Editing a minibinder against RecX

The starting design is a 77-residue minibinder that rests two helices and an acidic N-terminal loop against the bacterial regulatory protein RecX.

Target sequence: MLVTQVTELSKSRSKVYIDQEFAFVLYKGELRLYHIKESEELRPEDYRTIMQEVLPKRAKLRAMNLLQGREYTTSQLRTKLQQGYYPPEIIEQAIEYVAGFHYIDDLRYAVDYITYHENSRSRRRIEQDLQGKGISSATIEEAWQNWRENGGEQDEQSMIRELLRKKHYDAAEETDWKERQKIYAFLARKGFSQEAIRKAIGGMHSDEF

Starting design: DDDDDYDSFEDDVDEFQEILAELIREIDPDADDEYIDRILVEFLDEFFENYPALKKGKPLTFRYKGKELIIRLRPER

Predicted starting complex, target first:
Amino acid sequence: MLVTQVTELSKSRSKVYIDQEFAFVLYKGELRLYHIKESEELRPEDYRTIMQEVLPKRAKLRAMNLLQGREYTTSQLRTKLQQGYYPPEIIEQAIEYVAGFHYIDDLRYAVDYITYHENSRSRRRIEQDLQGKGISSATIEEAWQNWRENGGEQDEQSMIRELLRKKHYDAAEETDWKERQKIYAFLARKGFSQEAIRKAIGGMHSDEF
Amino acid sequence: DDDDDYDSFEDDVDEFQEILAELIREIDPDADDEYIDRILVEFLDEFFENYPALKKGKPLTFRYKGKELIIRLRPER
């Protein structure tokens, strides 16, 4: 295996290219330990040690570090490990490792996310958020089912009225078009449709018939 | 709650390695850069393993040639 390029990534790290392809990132002392230099051979034994022992352990430790700080979706954790330049198979090993201990769980993440936002965001907004975090549509639907089974429900009209109450907005007294537009934008950002917003505000006016 | 993570992890690795190298040079004036680099590699796994506590301000303790080395990352502002 020929080391074709070694490029400094930071003070302590370098990208290593083998046979003109990116292989991995190593720390400077590791380049010395494994005798990694441009235009020199890397021993197959050392390559196996790096790929089967050194980097897998490091990626698992990094994944554990991240999870001690907060919850991640599988997709989010994968992205963090990709930023460390770990080879794809090593990233998947680390993901499988922490998933086996249930330290990541996309269904649990989604149920917790729904519960946290149940009174302040529409279902549409919550689903967009969860899809943006890389959770599959099937898992999102299962999370809604679990949430409902635990007594969860959303009434969009009640949610909109409570949000307006908290902002001290009285639609019956509102005559300023600019303030009404600000309220519509606020509710639209929470994921409510224009029809749901108009219905909730129109119900407060209750003089149209 | 967006998960926009500024991640100082690699900067913290650089800081740890600089501190450890300076402590080794102080204790062992005969240590050259090659020897120091090997010691830094030996402690990489321990850094990774203990990083969450170190990030929260807990010091990391190492033994080197019978002496106890104590390393703390610089606190964030």

The binder's first helix meets target K11, S12, R13 and Y27. Its second runs from target R32 past Y27 to a helix bearing K57, L61, R62 and N65, while the loop reaches target R62, R70, Q76 and K80. All structures here are generated by computer, and all effects on binding are predicted from them rather than measured. Edits always refer to the binder, and each variant is made from the best so far, the working design.

1. We begin with D1M/E10W/V13M/P52N. D1 grazes target K133, E10 forms a salt bridge with target R13 and a hydrogen bond with Y27, V13 leans on target Y27, and P52 lies against target N65 and Q68. The variant is about as good a predicted binder, so the start stays. W10 packs against target R13 and G84, M13 keeps the Y27 contact, and N52 hydrogen-bonds to target Q68 and the N65 backbone. These contacts may offset the lost salt bridge.

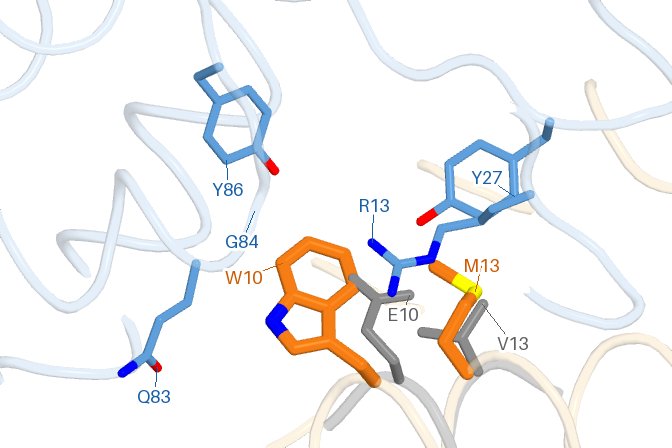
E10W and V13M near target R13, Y27 and G84, with old side chains gray, new ones orange and target residues blue. Here and below, any dashes link polar atoms that lie close in one sampled model; the discussion ignores those that don't recur across predictions.

2. Next is D1M/D5E/D7Q/D45Y. D1 and D5 brush target K133 and K80, respectively, while D7 forms salt bridges with target R62 and K80, and D45 with target K57. This is a poorer predicted binder, and its pose shifts. E5 pairs with target K80, and Y45 hydrogen-bonds to target E30 and lies along K57 and R58, but Q7 holds nothing steadily. Removing negative charge from such a basic surface is a plausible cost.

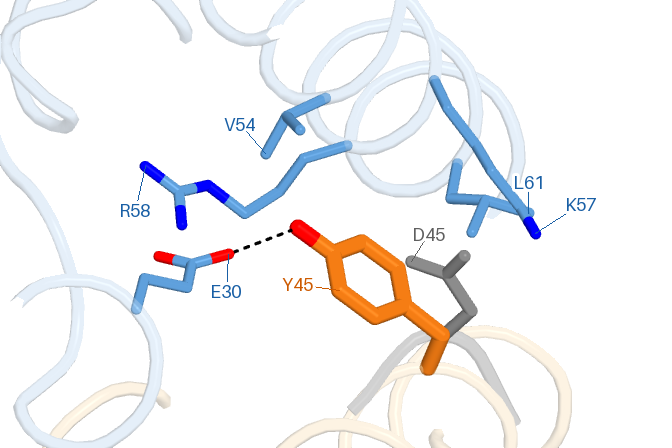
D45Y among target E30, K57, R58 and L61.

3. In V13N/D37Y/V41S/E49Q, the old residues are V13 on target Y27, D37 paired with target R32, V41 against target G29 and E30, and E49 against target L61. The result is a far poorer predicted binder. N13 hydrogen-bonds to target Y27, but Y37 lies on target K28 and R32 without a salt bridge, S41 keeps only G29, and Q49 hardly reaches L61. Lost charge pairing and thinner packing may both contribute.

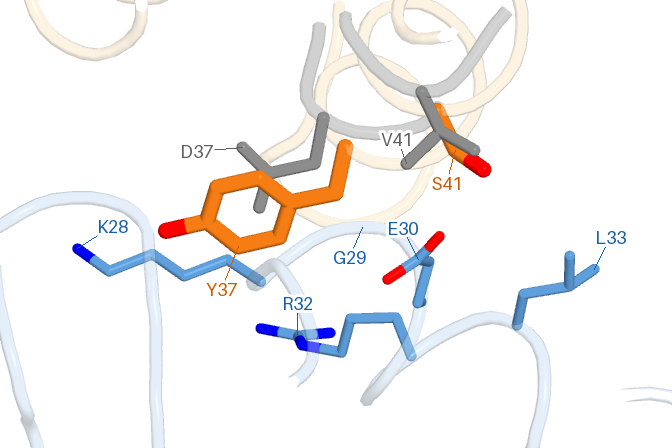
D37Y and V41S beside target K28, G29, E30 and R32.

4. D7Y/D37V/F48S/E49M replaces D7, the partner of target R62 and K80, and D37, the partner of target R32. It also replaces F48, nestled among target Y27, R58, L61 and R62, and E49, on target L61. It is a much poorer predicted binder, and the model cannot place it reliably. Losing salt bridges and a large ring together could explain that, though no single edit can be blamed.

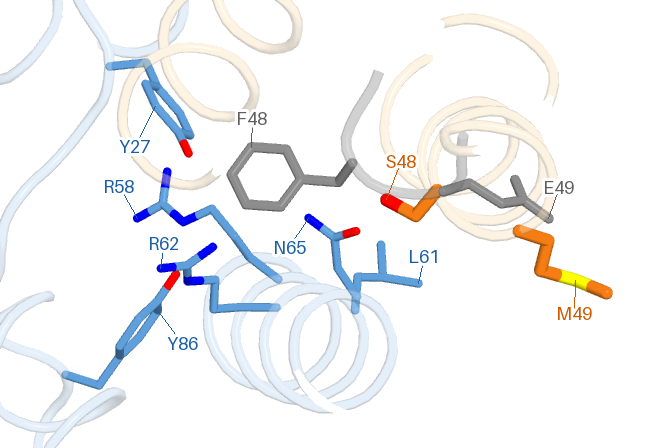
F48S and E49M with target Y27, R58, L61, R62 and N65.

5. E34I is a single edit to a glutamate that lies against target R32. As a predicted binder, it is neither better nor poorer, and we leave it aside. I34 rests on the same arginine, suggesting that this contact needs no negative charge.

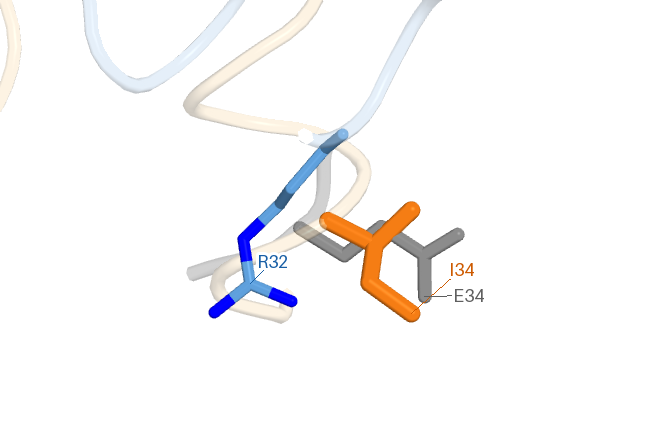
E34I next to target R32.

6. Now take D5L/F9Y/E10Y/F48D. D5 skims target K80, F9 rests on target R62, E10 pairs with target R13, and F48 sits among target Y27, R58, L61 and R62. The variant is a comparable predicted binder and is not kept. Y9 stays on R62, Y10 packs against target R13 and G84, and D48 retains only L61 and a backbone hydrogen bond to target N65. New backbone bonds, from L5 to target K80 and binder D4 to target R70, may compensate for the missing ring.

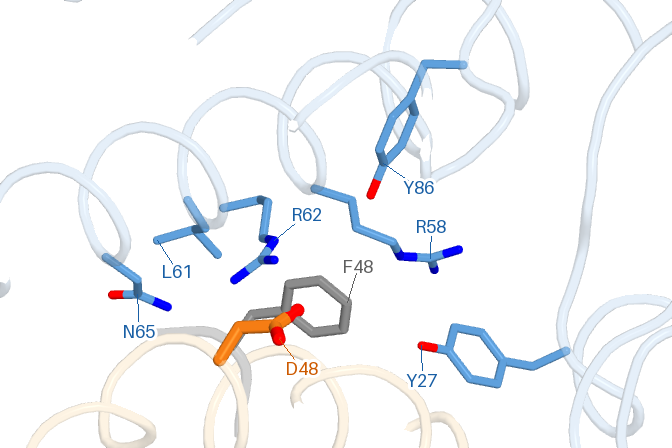
F48D amid target Y27, R58, L61, R62 and N65.

7. D7E/E10R/D14A/F48L alters D7's link to target R62 and K80, E10's to target R13, D14's hydrogen bond to target S12, and the F48 ring beside target Y27 and L61. We get a far poorer predicted binder with no dependable pose. Putting arginine opposite target R13 could cause repulsion, and alanine cannot make a side-chain hydrogen bond, but both explanations are conjecture.

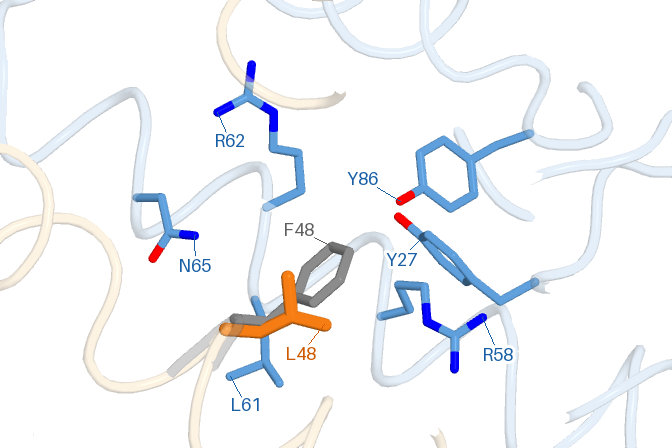
F48L near target Y27, R58, L61 and R62, with the variant laid onto the earlier design's pose.

8. F48Y adds a hydroxyl to the ring lying among target Y27, R58, L61 and R62. This is a better predicted binder, and it becomes the working design. Y48 preserves that packing and the backbone bond to target N65, and adds a hydrogen bond to target Y27, which binder E10 gives up. Elsewhere, binder D2 pairs with target K133 and binder Q17 meets target S12. Tyrosine probably suits this site because it combines a broad ring with a polar tip.

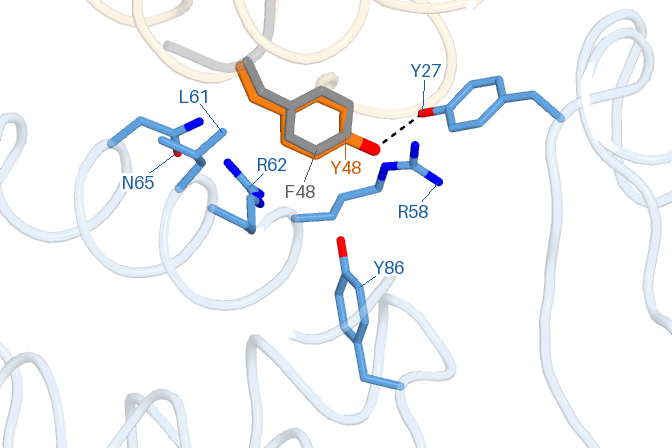
F48Y surrounded by target Y27, R58, L61, R62 and N65.

9. F9Y makes the same chemical change to the ring resting on target R62. The variant is a much poorer predicted binder. Y9 still lies on R62 and binder Y48 gains a hydrogen bond to target R58, while binder D45 and E49 stop packing against target K57 and L61. These shifts hardly explain so large a drop. Since variant 6 also contains F9Y, its effect seems to depend on the surrounding sequence.

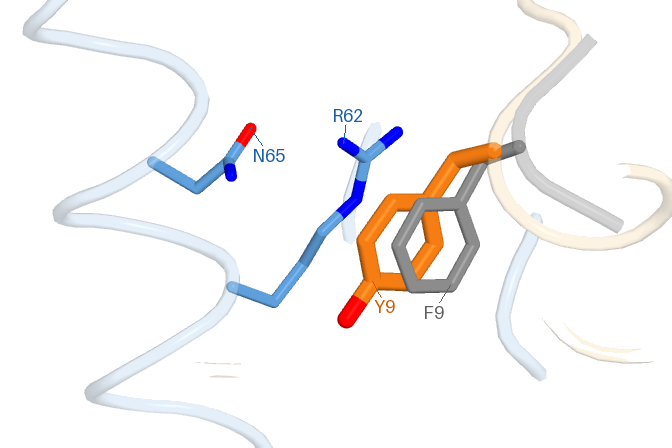
F9Y beside target R62 and N65.

10. With F9L/E10D/V41N/Y51R, we change F9 on target R62, E10 paired with target R13, V41 on target G29 and E30, and Y51 on target N65. Here we have a far poorer predicted binder. L9 stays on R62, and D10 keeps the salt bridge while adding hydrogen bonds to target S10 and S12. However, N41 holds only G29, R51 brings positive charge close to target R62, and binder D7 loses target K80. Repulsion is a likely contributor.

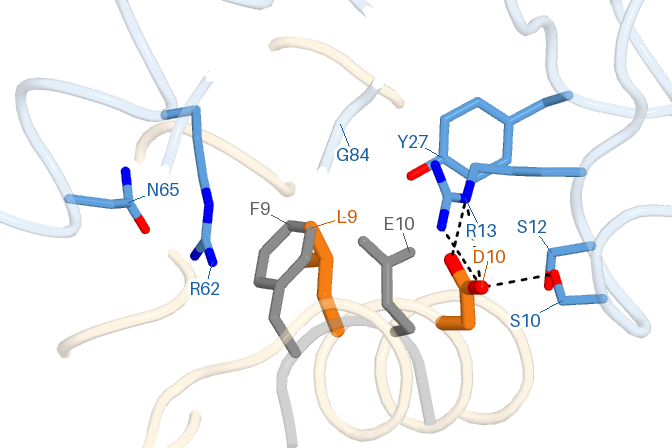
E10D and F9L with target S10, S12, R13 and R62.

11. D7Y/F9E/V41N/L44Y replaces D7, paired with target R62 and K80, and the hydrophobic F9, V41 and L44, which lie respectively on target R62, G29 and E30, and Y27. It too is a much poorer predicted binder, and no reliable placement emerges. Removing the aspartate while making these packing positions more polar may disturb too much of the interface.

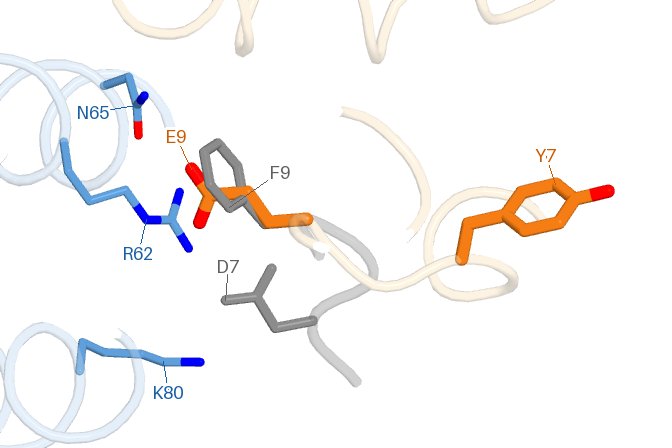
D7Y and F9E near target R62, N65 and K80, with the variant overlaid on the earlier design's pose.

12. D32S/R38M/I39T/F62L changes binder residues that have no steady contact with RecX, in a loop, the second helix and a strand. The variant is a better predicted binder, and all four edits join Y48 in the working design. Only M38 reaches the target, packing against its R32 and L33. A flexible, uncharged side chain plausibly fits there better than an arginine facing another arginine, although the other edits may matter too.

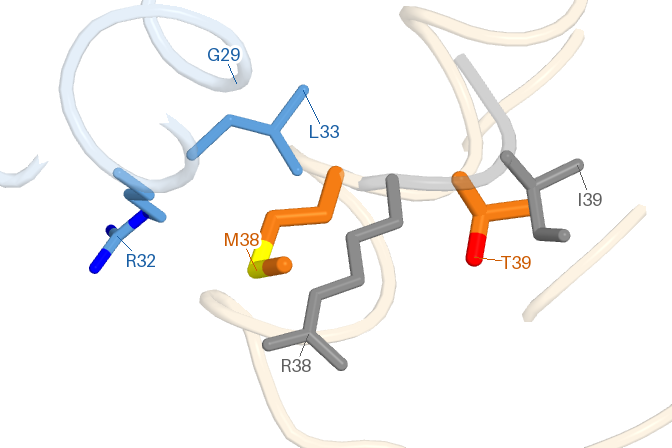
R38M and I39T with target G29, R32 and L33.

13. D7H/E10A/V13K/Y48F changes D7 and E10, the partners of target R62, K80 and R13, along with V13 and Y48, which both touch target Y27. This makes a far poorer predicted binder, whose position is uncertain. Phenylalanine at 48 allows a bound pose in the starting design, so the missing acids and the added lysine are stronger suspects.

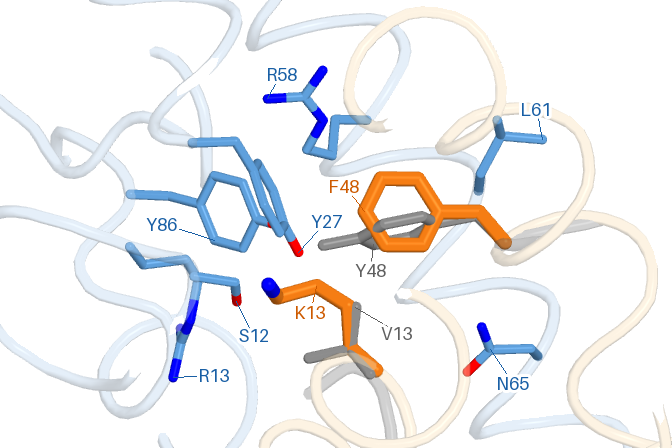
Y48F and V13K near target R13, Y27, R58 and L61, with the variant superimposed on the earlier design's pose.

14. D30E lengthens an acidic loop residue that makes no lasting target contact. It is an essentially equal predicted binder and is not carried forward. The binder's E30 also stays clear of RecX, so the interface probably sees little difference.

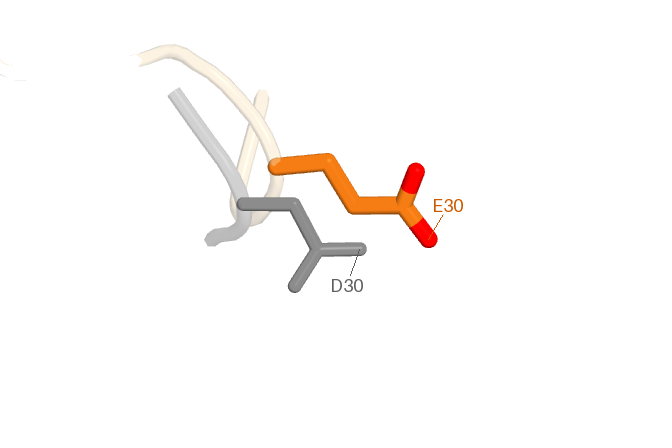
D30E, with no target residue close enough to be drawn.

15. In D2E/E34V/M38D/Y51W, D2 has no steady partner by now, E34 lies on target R32, M38 on target R32 and L33, and Y51 on target N65. The outcome is a poorer predicted binder. E2 pairs with target K133 and V34 stays on R32. D38 forms a salt bridge with R32, but binder D37 loses its own, the L33 contact at 38 disappears, and W51 only grazes target R62 and N65. The new aspartate seems to take over an existing pairing at the expense of packing.

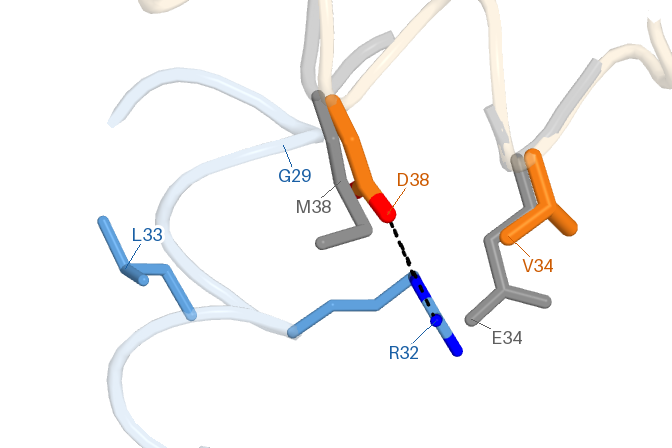
M38D and E34V beside target G29, R32 and L33.

The overall best is variant 12, which carries D32S/R38M/I39T/F48Y/F62L. It is a far better predicted binder than the start, with a confidently modelled interface.

Final design: DDDDDYDSFEDDVDEFQEILAELIREIDPDASDEYIDMTLVEFLDEFYENYPALKKGKPLTLRYKGKELIIRLRPER

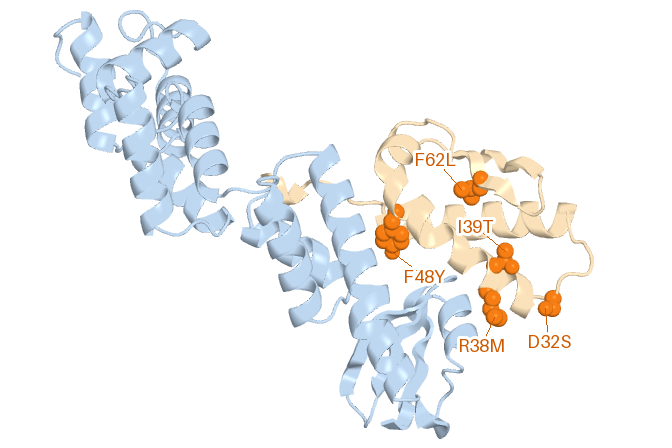
The whole final complex, with the target pale blue, the binder pale orange and side chains that differ from the start as orange spheres.

So what does RecX want? The predictions favor acidic side chains around a largely hydrophobic core. Binder D7 pairs with target R62 and K80, E10 with R13, E18 with K11, D37 with R32, and D45 with K57. Every variant that replaces D7 or D37 is a poorer predicted binder, though each carries other edits. Position 10 is more flexible, accepting large aromatic residues in some combinations.

In the core, the clearest preference is tyrosine at binder position 48, packed among target R58, L61 and R62 and hydrogen-bonded to Y27. Around it, the favored design keeps F9 on target R62, V13 and L44 on Y27, V41 on G29, E30 and L33, and Y51 on N65, with M38 covering R32 and L33. The predictions discourage tyrosine at 9 alongside Y48 and, less firmly, polar residues at 41, positive charge facing the target's arginines, and an extra salt bridge that costs existing contacts.